Ranking nanobody variants against the phosphocarrier protein HPr

The target is HPr from Actinomycetota, a small phosphocarrier protein of the bacterial phosphotransferase system. Its site for this nanobody combines a beta strand, a greasy helical patch and several lysines.

Target sequence: MREEITITNPAGLHARPAAEFVKRAKASASNISVTANDKTVNAKSMLGILKLGATLGTTVTIEVDGDDAGEVLEDFRELLSEEG

Starting nanobody: QVQLVESGGGMVQPGGSLRLSCAASGFTISDYHMSWVRRAPGKGPEWVSDIIDSLNLLWYADSVKGRFTISRDNAKNTLYLQMNSLKPEDTALYYCARLAVYVSEGPAHWGQGTQVTVSS

Modelled complex:
Amino acid sequence: MREEITITNPAGLHARPAAEFVKRAKASASNISVTANDKTVNAKSMLGILKLGATLGTTVTIEVDGDDAGEVLEDFRELLSEEG
Amino acid sequence: QVQLVESGGGMVQPGGSLRLSCAASGFTISDYHMSWVRRAPGKGPEWVSDIIDSLNLLWYADSVKGRFTISRDNAKNTLYLQMNSLKPEDTALYYCARLAVYVSEGPAHWGQGTQVTVSS
Repeated sequence: MREEITITNPAGLHARPAAEFVKRAKASASNISVTANDKTVNAKSMLGILKLGATLGTTVTIEVDGDDAGEVLEDFRELLSEEG
Repeated sequence: QVQLVESGGGMVQPGGSLRLSCAASGFTISDYHMSWVRRAPGKGPEWVSDIIDSLNLLWYADSVKGRFTISRDNAKNTLYLQMNSLKPEDTALYYCARLAVYVSEGPAHWGQGTQVTVSS
């Protein structure tokens, strides 16, 4: 399952949001990859997520290969969304 | 060629301690995202701890925080996991892993695992 999500969280995929993203990816047995800025990284690698350079307004493509893909993508949509 | 060889497992009583070692060859351990992952009987993999030198980051699963310490010795190219206050729930096959950062690097590299058994 594959989804494009545009980051509306002001912090982007840095610091605490990146840590929460990676924590969620590690809770899944699925293979998860993220593509942005011409890089495709392992979502379970904090180093990979930070190297993406994904900020507010960046569109990331998230690919989840496993039975929980719908739940994983829903959680990632929430993590990357604005805080209100 | 990349090799990871775990050692230091064994049988220990609850409350005891063990130190696991992972000797790495074919790459420099400090250049990569290194992890300890465990698999308990009948369960899937559980990520235990990470060390990422380029970020000066250590990460621990909530189940082991305060009891386990990940470290490395770059001169020996060896990763360690100090396990204190061991519980029966810590019984598992423990793997050292080099995680892929970019998908183009291919799959992660794993060692053979070292068994830790905590029982009375």

All structures and outcomes here are computed, with each effect judged by how a prediction model scores the interface and nothing measured in a lab. Numbering runs sequentially along each chain and follows no antibody scheme. Every mutation is made in the best nanobody so far, called the working design.

1. What does Tyr102Trp do in CDR3, where the tyrosine rests against target Lys39, Val41 and Lys51? Prediction: The variant ranks lower than the starting design. The model cannot place it reliably, so a poor fit for the larger ring is only an inference.

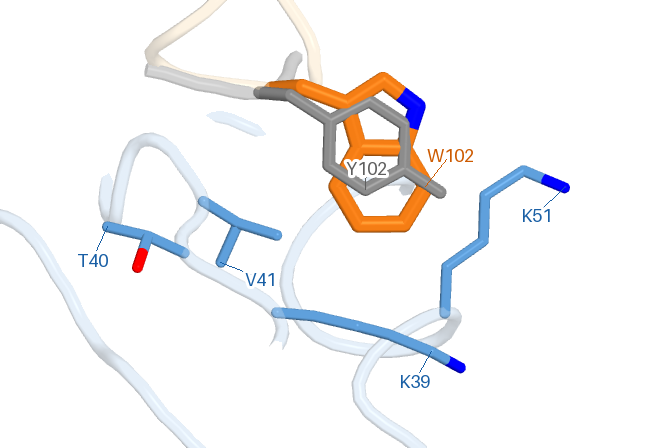
Tyr102Trp is shown with the old side chain in gray, the new one in orange, and target Lys39, Thr40, Val41 and Lys51 in blue. In every panel, a dashed line is a polar contact in that particular model; the text follows the consensus of the predictions, so the two can differ.

2. How does Asp50Trp fare, replacing a CDR2 aspartate that forms a salt bridge with target Lys26? Prediction: By the model, it is less likely to bind. Its placement is uncertain, and either the lost charge pair or the added bulk could be responsible.

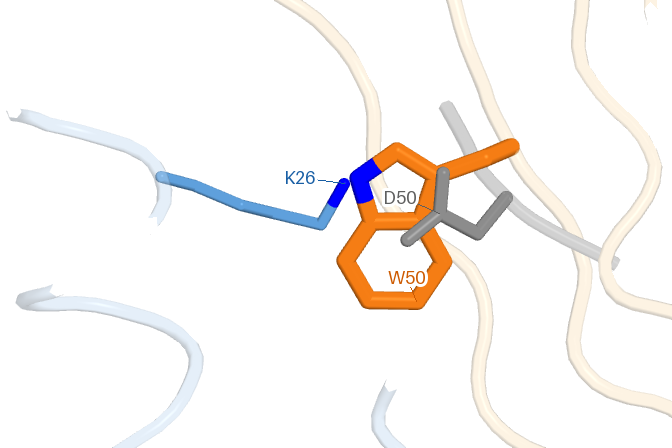
Asp50Trp is shown beside target Lys26.

3. The binder's Ser54, in CDR2, only grazes target Leu47. What follows from Ser54Trp? Prediction: The variant is inferior by the score. No dependable complex emerges, perhaps because this edge of the interface cannot accommodate so large a ring.

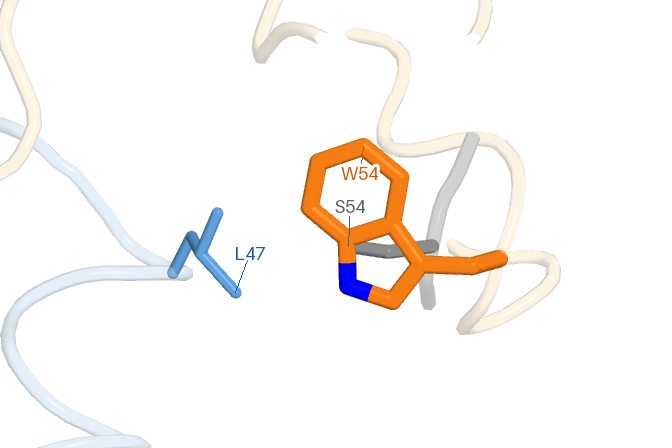
Ser54Trp is shown near target Leu47.

4. What if Tyr102Thr puts a small polar residue where the ring meets target Lys39, Val41 and Lys51? Prediction: It ranks below the working design. Its contacts are unresolved, but threonine probably keeps too little of the ring's reach and packing surface.

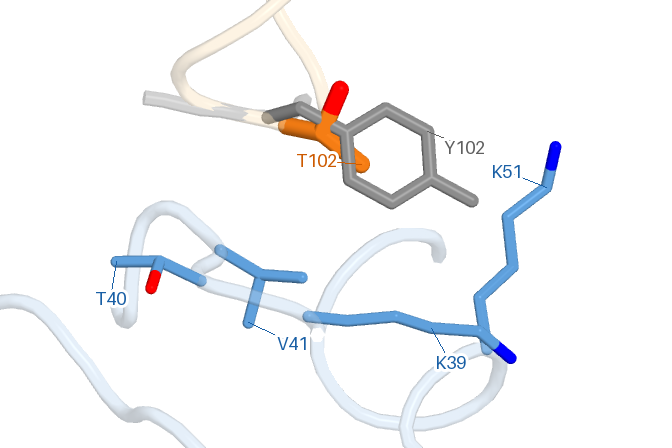
Tyr102Thr appears with target Lys39, Thr40, Val41 and Lys51.

5. In CDR3, Val103 shares a backbone hydrogen bond with target Thr40 and lies against Thr40 and Val41. How does Val103Ser compare? Prediction: Binding is less likely, by the model. The geometry is uncertain, though valine's strand-favoring shape and nonpolar surface may support the pairing better than serine can.

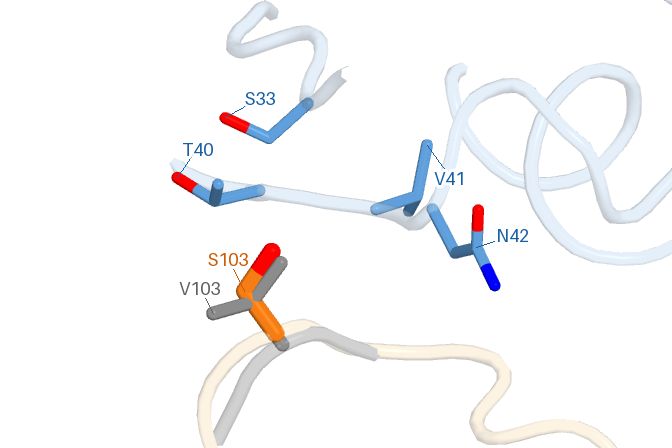
Val103Ser appears with target Ser33, Thr40, Val41 and Asn42.

6. What comes of Tyr102Lys, which exchanges the ring beside target Lys39, Val41 and Lys51 for a flexible, charged chain? Prediction: This variant ranks lower. It has no trustworthy docked arrangement, and repulsion from the two target lysines is one plausible cause.

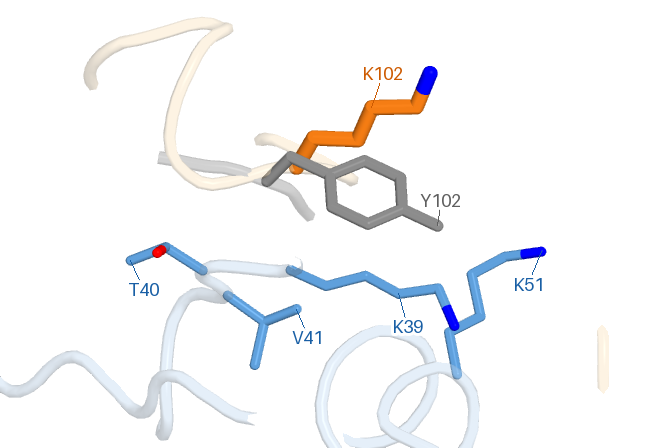
Tyr102Lys is laid onto the earlier design's pose, with target Lys39, Thr40, Val41 and Lys51.

7. The CDR2 residue Trp59 leans on target Lys26. What is the effect of Trp59Gln? Prediction: By the score, it is inferior to the working design. The model settles on no clear arrangement, possibly because glutamine lacks a broad aromatic face to lay along the lysine.

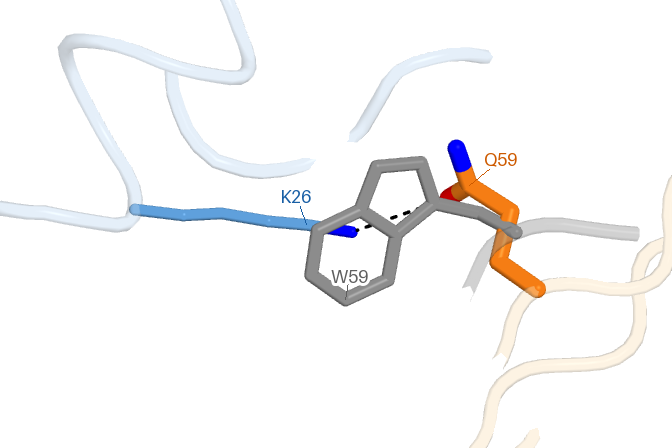
Trp59Gln is drawn with target Lys26.

8. What happens with Ala108Asp, at a CDR3 position with no consistent target contact? Prediction: The ranking is about level, and the mutation is not kept. The aspartate hydrogen-bonds to target Asn42, and binder framework Trp47 gains a hydrogen bond to the backbone of target Lys26. These bonds may only repay the cost of displacing water.

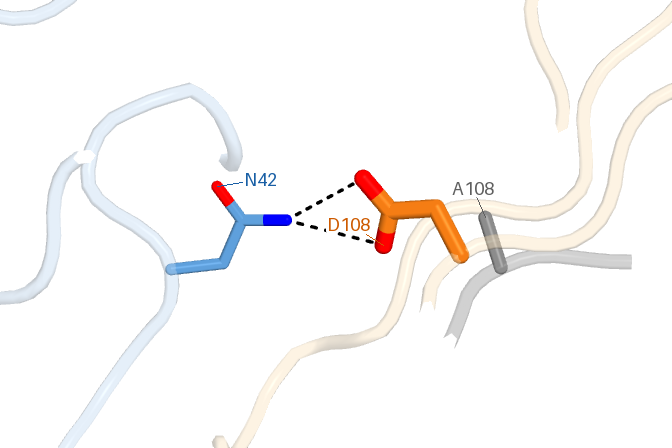
Ala108Asp is drawn with target Asn42.

9. How does Ser54Gln fare, lengthening the polar side chain that brushes target Leu47? Prediction: By the model, it is about as likely to bind, so serine stays. Glutamine also only skims Leu47, which suggests that the extra length adds little.

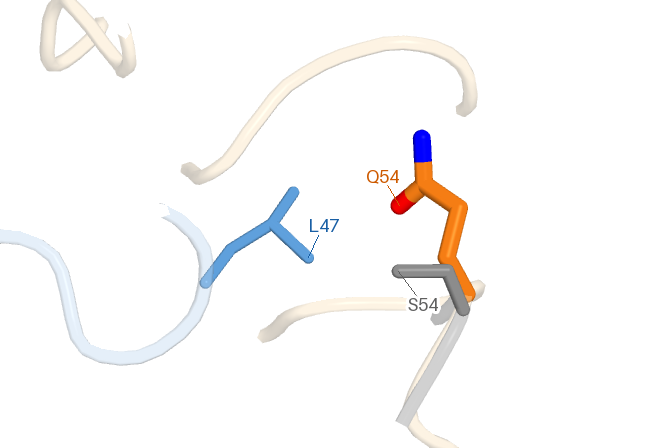
Ser54Gln is shown beside target Leu47.

10. In CDR3, Ala100 makes a backbone hydrogen bond to target Asn42. Where does Ala100Arg rank? Prediction: It roughly ties with the working design and is not carried forward. Its placement is too uncertain for contacts to explain the tie.

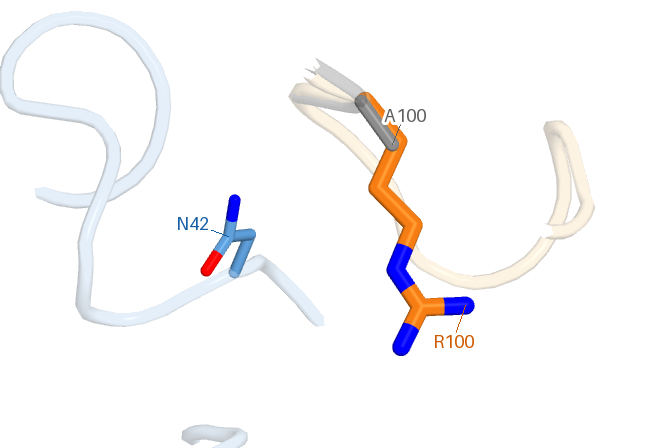
Ala100Arg is shown beside target Asn42.

11. What does Ala100Gln do at that same backbone contact with target Asn42? Prediction: It ranks higher and becomes the working design. The backbone bond persists and no new contact is evident, so the contacts leave the gain unexplained.

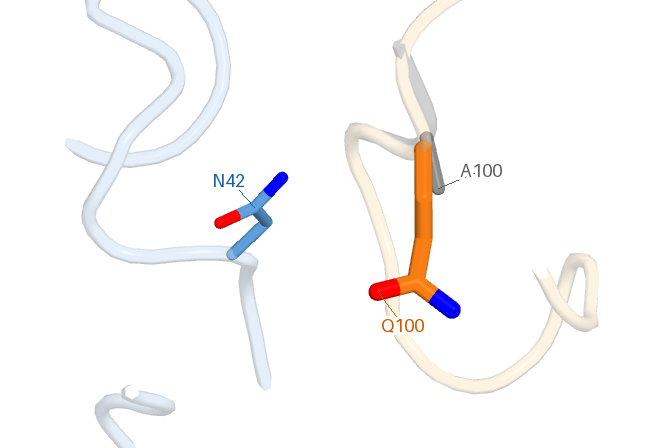
Ala100Gln appears with target Asn42.

12. The binder's Val101, in CDR3, pairs backbone to backbone with target Asn42 and presses against target Leu47. What follows from Val101Asp? Prediction: The model finds it far less likely to bind. No reliable complex results, and a charge beside the greasy leucine is probably costly.

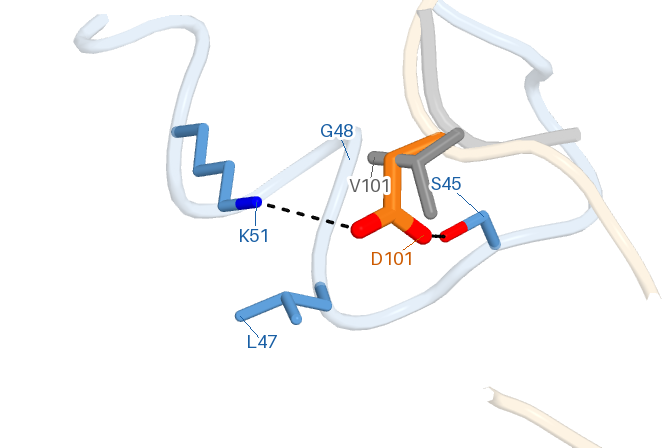
Val101Asp appears with target Ser45, Leu47, Gly48 and Lys51.

13. With Gln100 now in the binder, how does Tyr102Trp fare at the contact with target Lys39, Val41 and Lys51? Prediction: It ranks far lower. The placement is again unresolved, and losses in both backgrounds suggest that this spot suits tyrosine's particular shape or hydroxyl group.

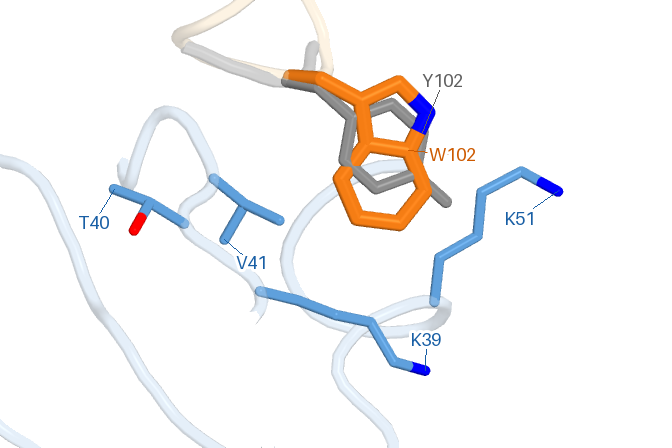
Tyr102Trp is drawn with target Lys39, Thr40, Val41 and Lys51.

14. What is the effect of Leu99Gln, where the CDR3 leucine sits against target Ser45? Prediction: The variant is superior by the score, and Gln99 joins Gln100 in the working design. The new side chain makes only glancing contact with target Asn42. A polar residue may suit these polar surroundings better, though the contacts alone do not account for the gain.

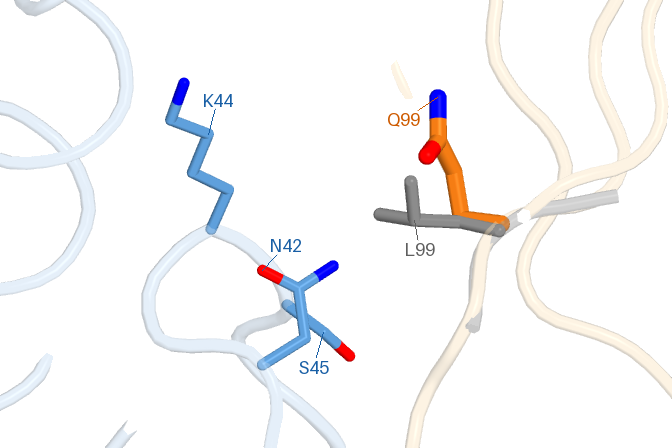
Leu99Gln is drawn with target Asn42, Lys44 and Ser45.

15. The binder's Gln100 now rests against target Asn42 as well as bonding to it through the backbone. What if Gln100Ala restores the alanine? Prediction: The variant ranks far lower, so glutamine stays. The complex becomes uncertain, and the size of the drop hints that the benefit of Gln99 depends on Gln100.

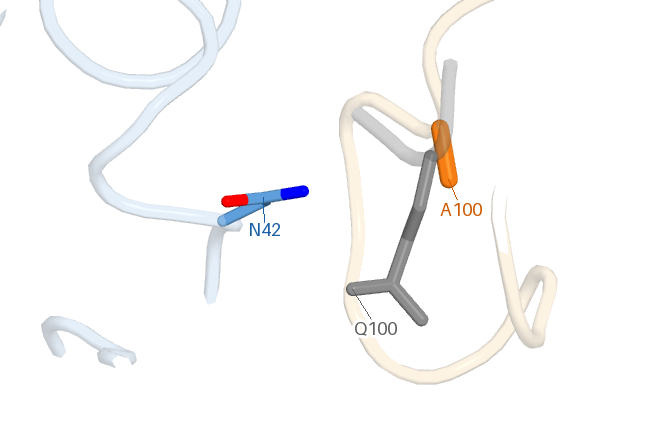
Gln100Ala is shown near target Asn42.

16. How does Val101Trp compare, enlarging the nonpolar residue that touches target Leu47 and pairs with the backbone of target Asn42? Prediction: It is far inferior by the score. The model offers no firm placement, but the bulky ring plausibly keeps the two backbones apart.

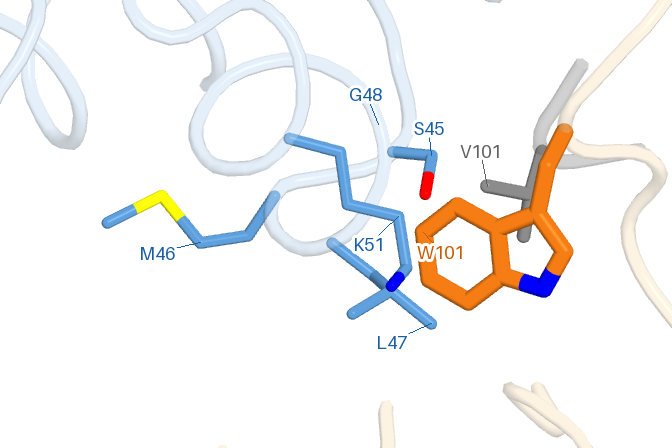
Val101Trp is laid onto the earlier design's pose, with target Ser45, Met46, Leu47, Gly48 and Lys51.

17. In CDR2, Leu55 nestles against target Met46, Leu47 and Leu50. What does Leu55Ile do? Prediction: By the model, it is more likely to bind, and the mutation is kept. Isoleucine touches the same residues, so its different branching may simply fit this greasy patch more closely.

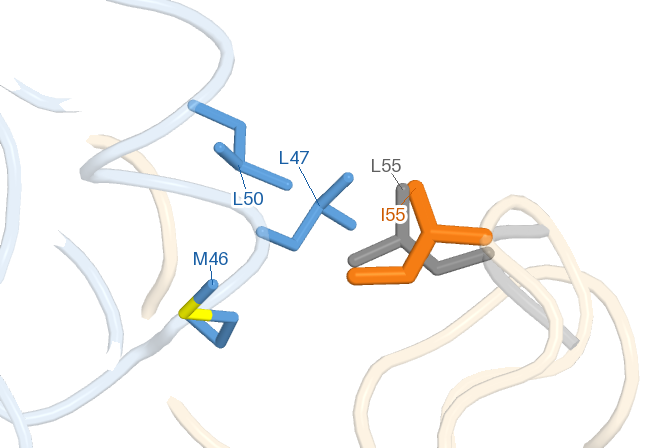
Leu55Ile appears with target Met46, Leu47 and Leu50.

The best design overall is Leu55Ile + Leu99Gln + Ala100Gln. It ranks far higher than the start, and its interface is predicted with moderate confidence.

Final nanobody: QVQLVESGGGMVQPGGSLRLSCAASGFTISDYHMSWVRRAPGKGPEWVSDIIDSINLLWYADSVKGRFTISRDNAKNTLYLQMNSLKPEDTALYYCARQQVYVSEGPAHWGQGTQVTVSS

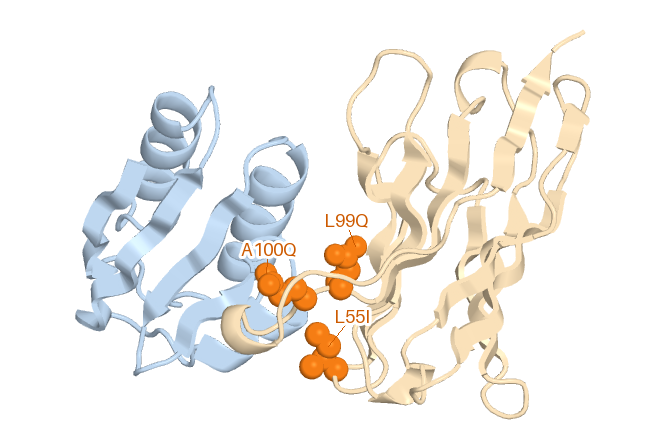
The whole final complex shows the target in pale blue and the binder in pale orange, with the side chains changed from the start as orange spheres.

Against HPr, the predictions favor a CDR3 that pairs its backbone with target Thr40 and Asn42. Compact, branched valines suit binder positions 101 and 103, and tyrosine suits 102, beside target Lys39, Val41 and Lys51. Glutamines at 99 and 100 are favored together.

In CDR2, the model prefers isoleucine to leucine at 55 for the target's greasy helix, and favors keeping acidic Asp50 and aromatic Trp59 around target Lys26. Other modelled contacts are untested by mutation: binder Ile52 and Leu57 cover target Leu47 and Met46, binder His33 hydrogen-bonds to target Ser45, framework Trp47 meets target Lys26 and Lys44, and framework Asp62 forms a salt bridge with target Lys23.

In the binder, the predictions argue against tryptophan at 50, 54, 101 or 102, aspartate at 101, lysine or threonine at 102, serine at 103 and glutamine at 59. Extra hydrogen bonds, as with Asp108, do not by themselves earn a higher rank.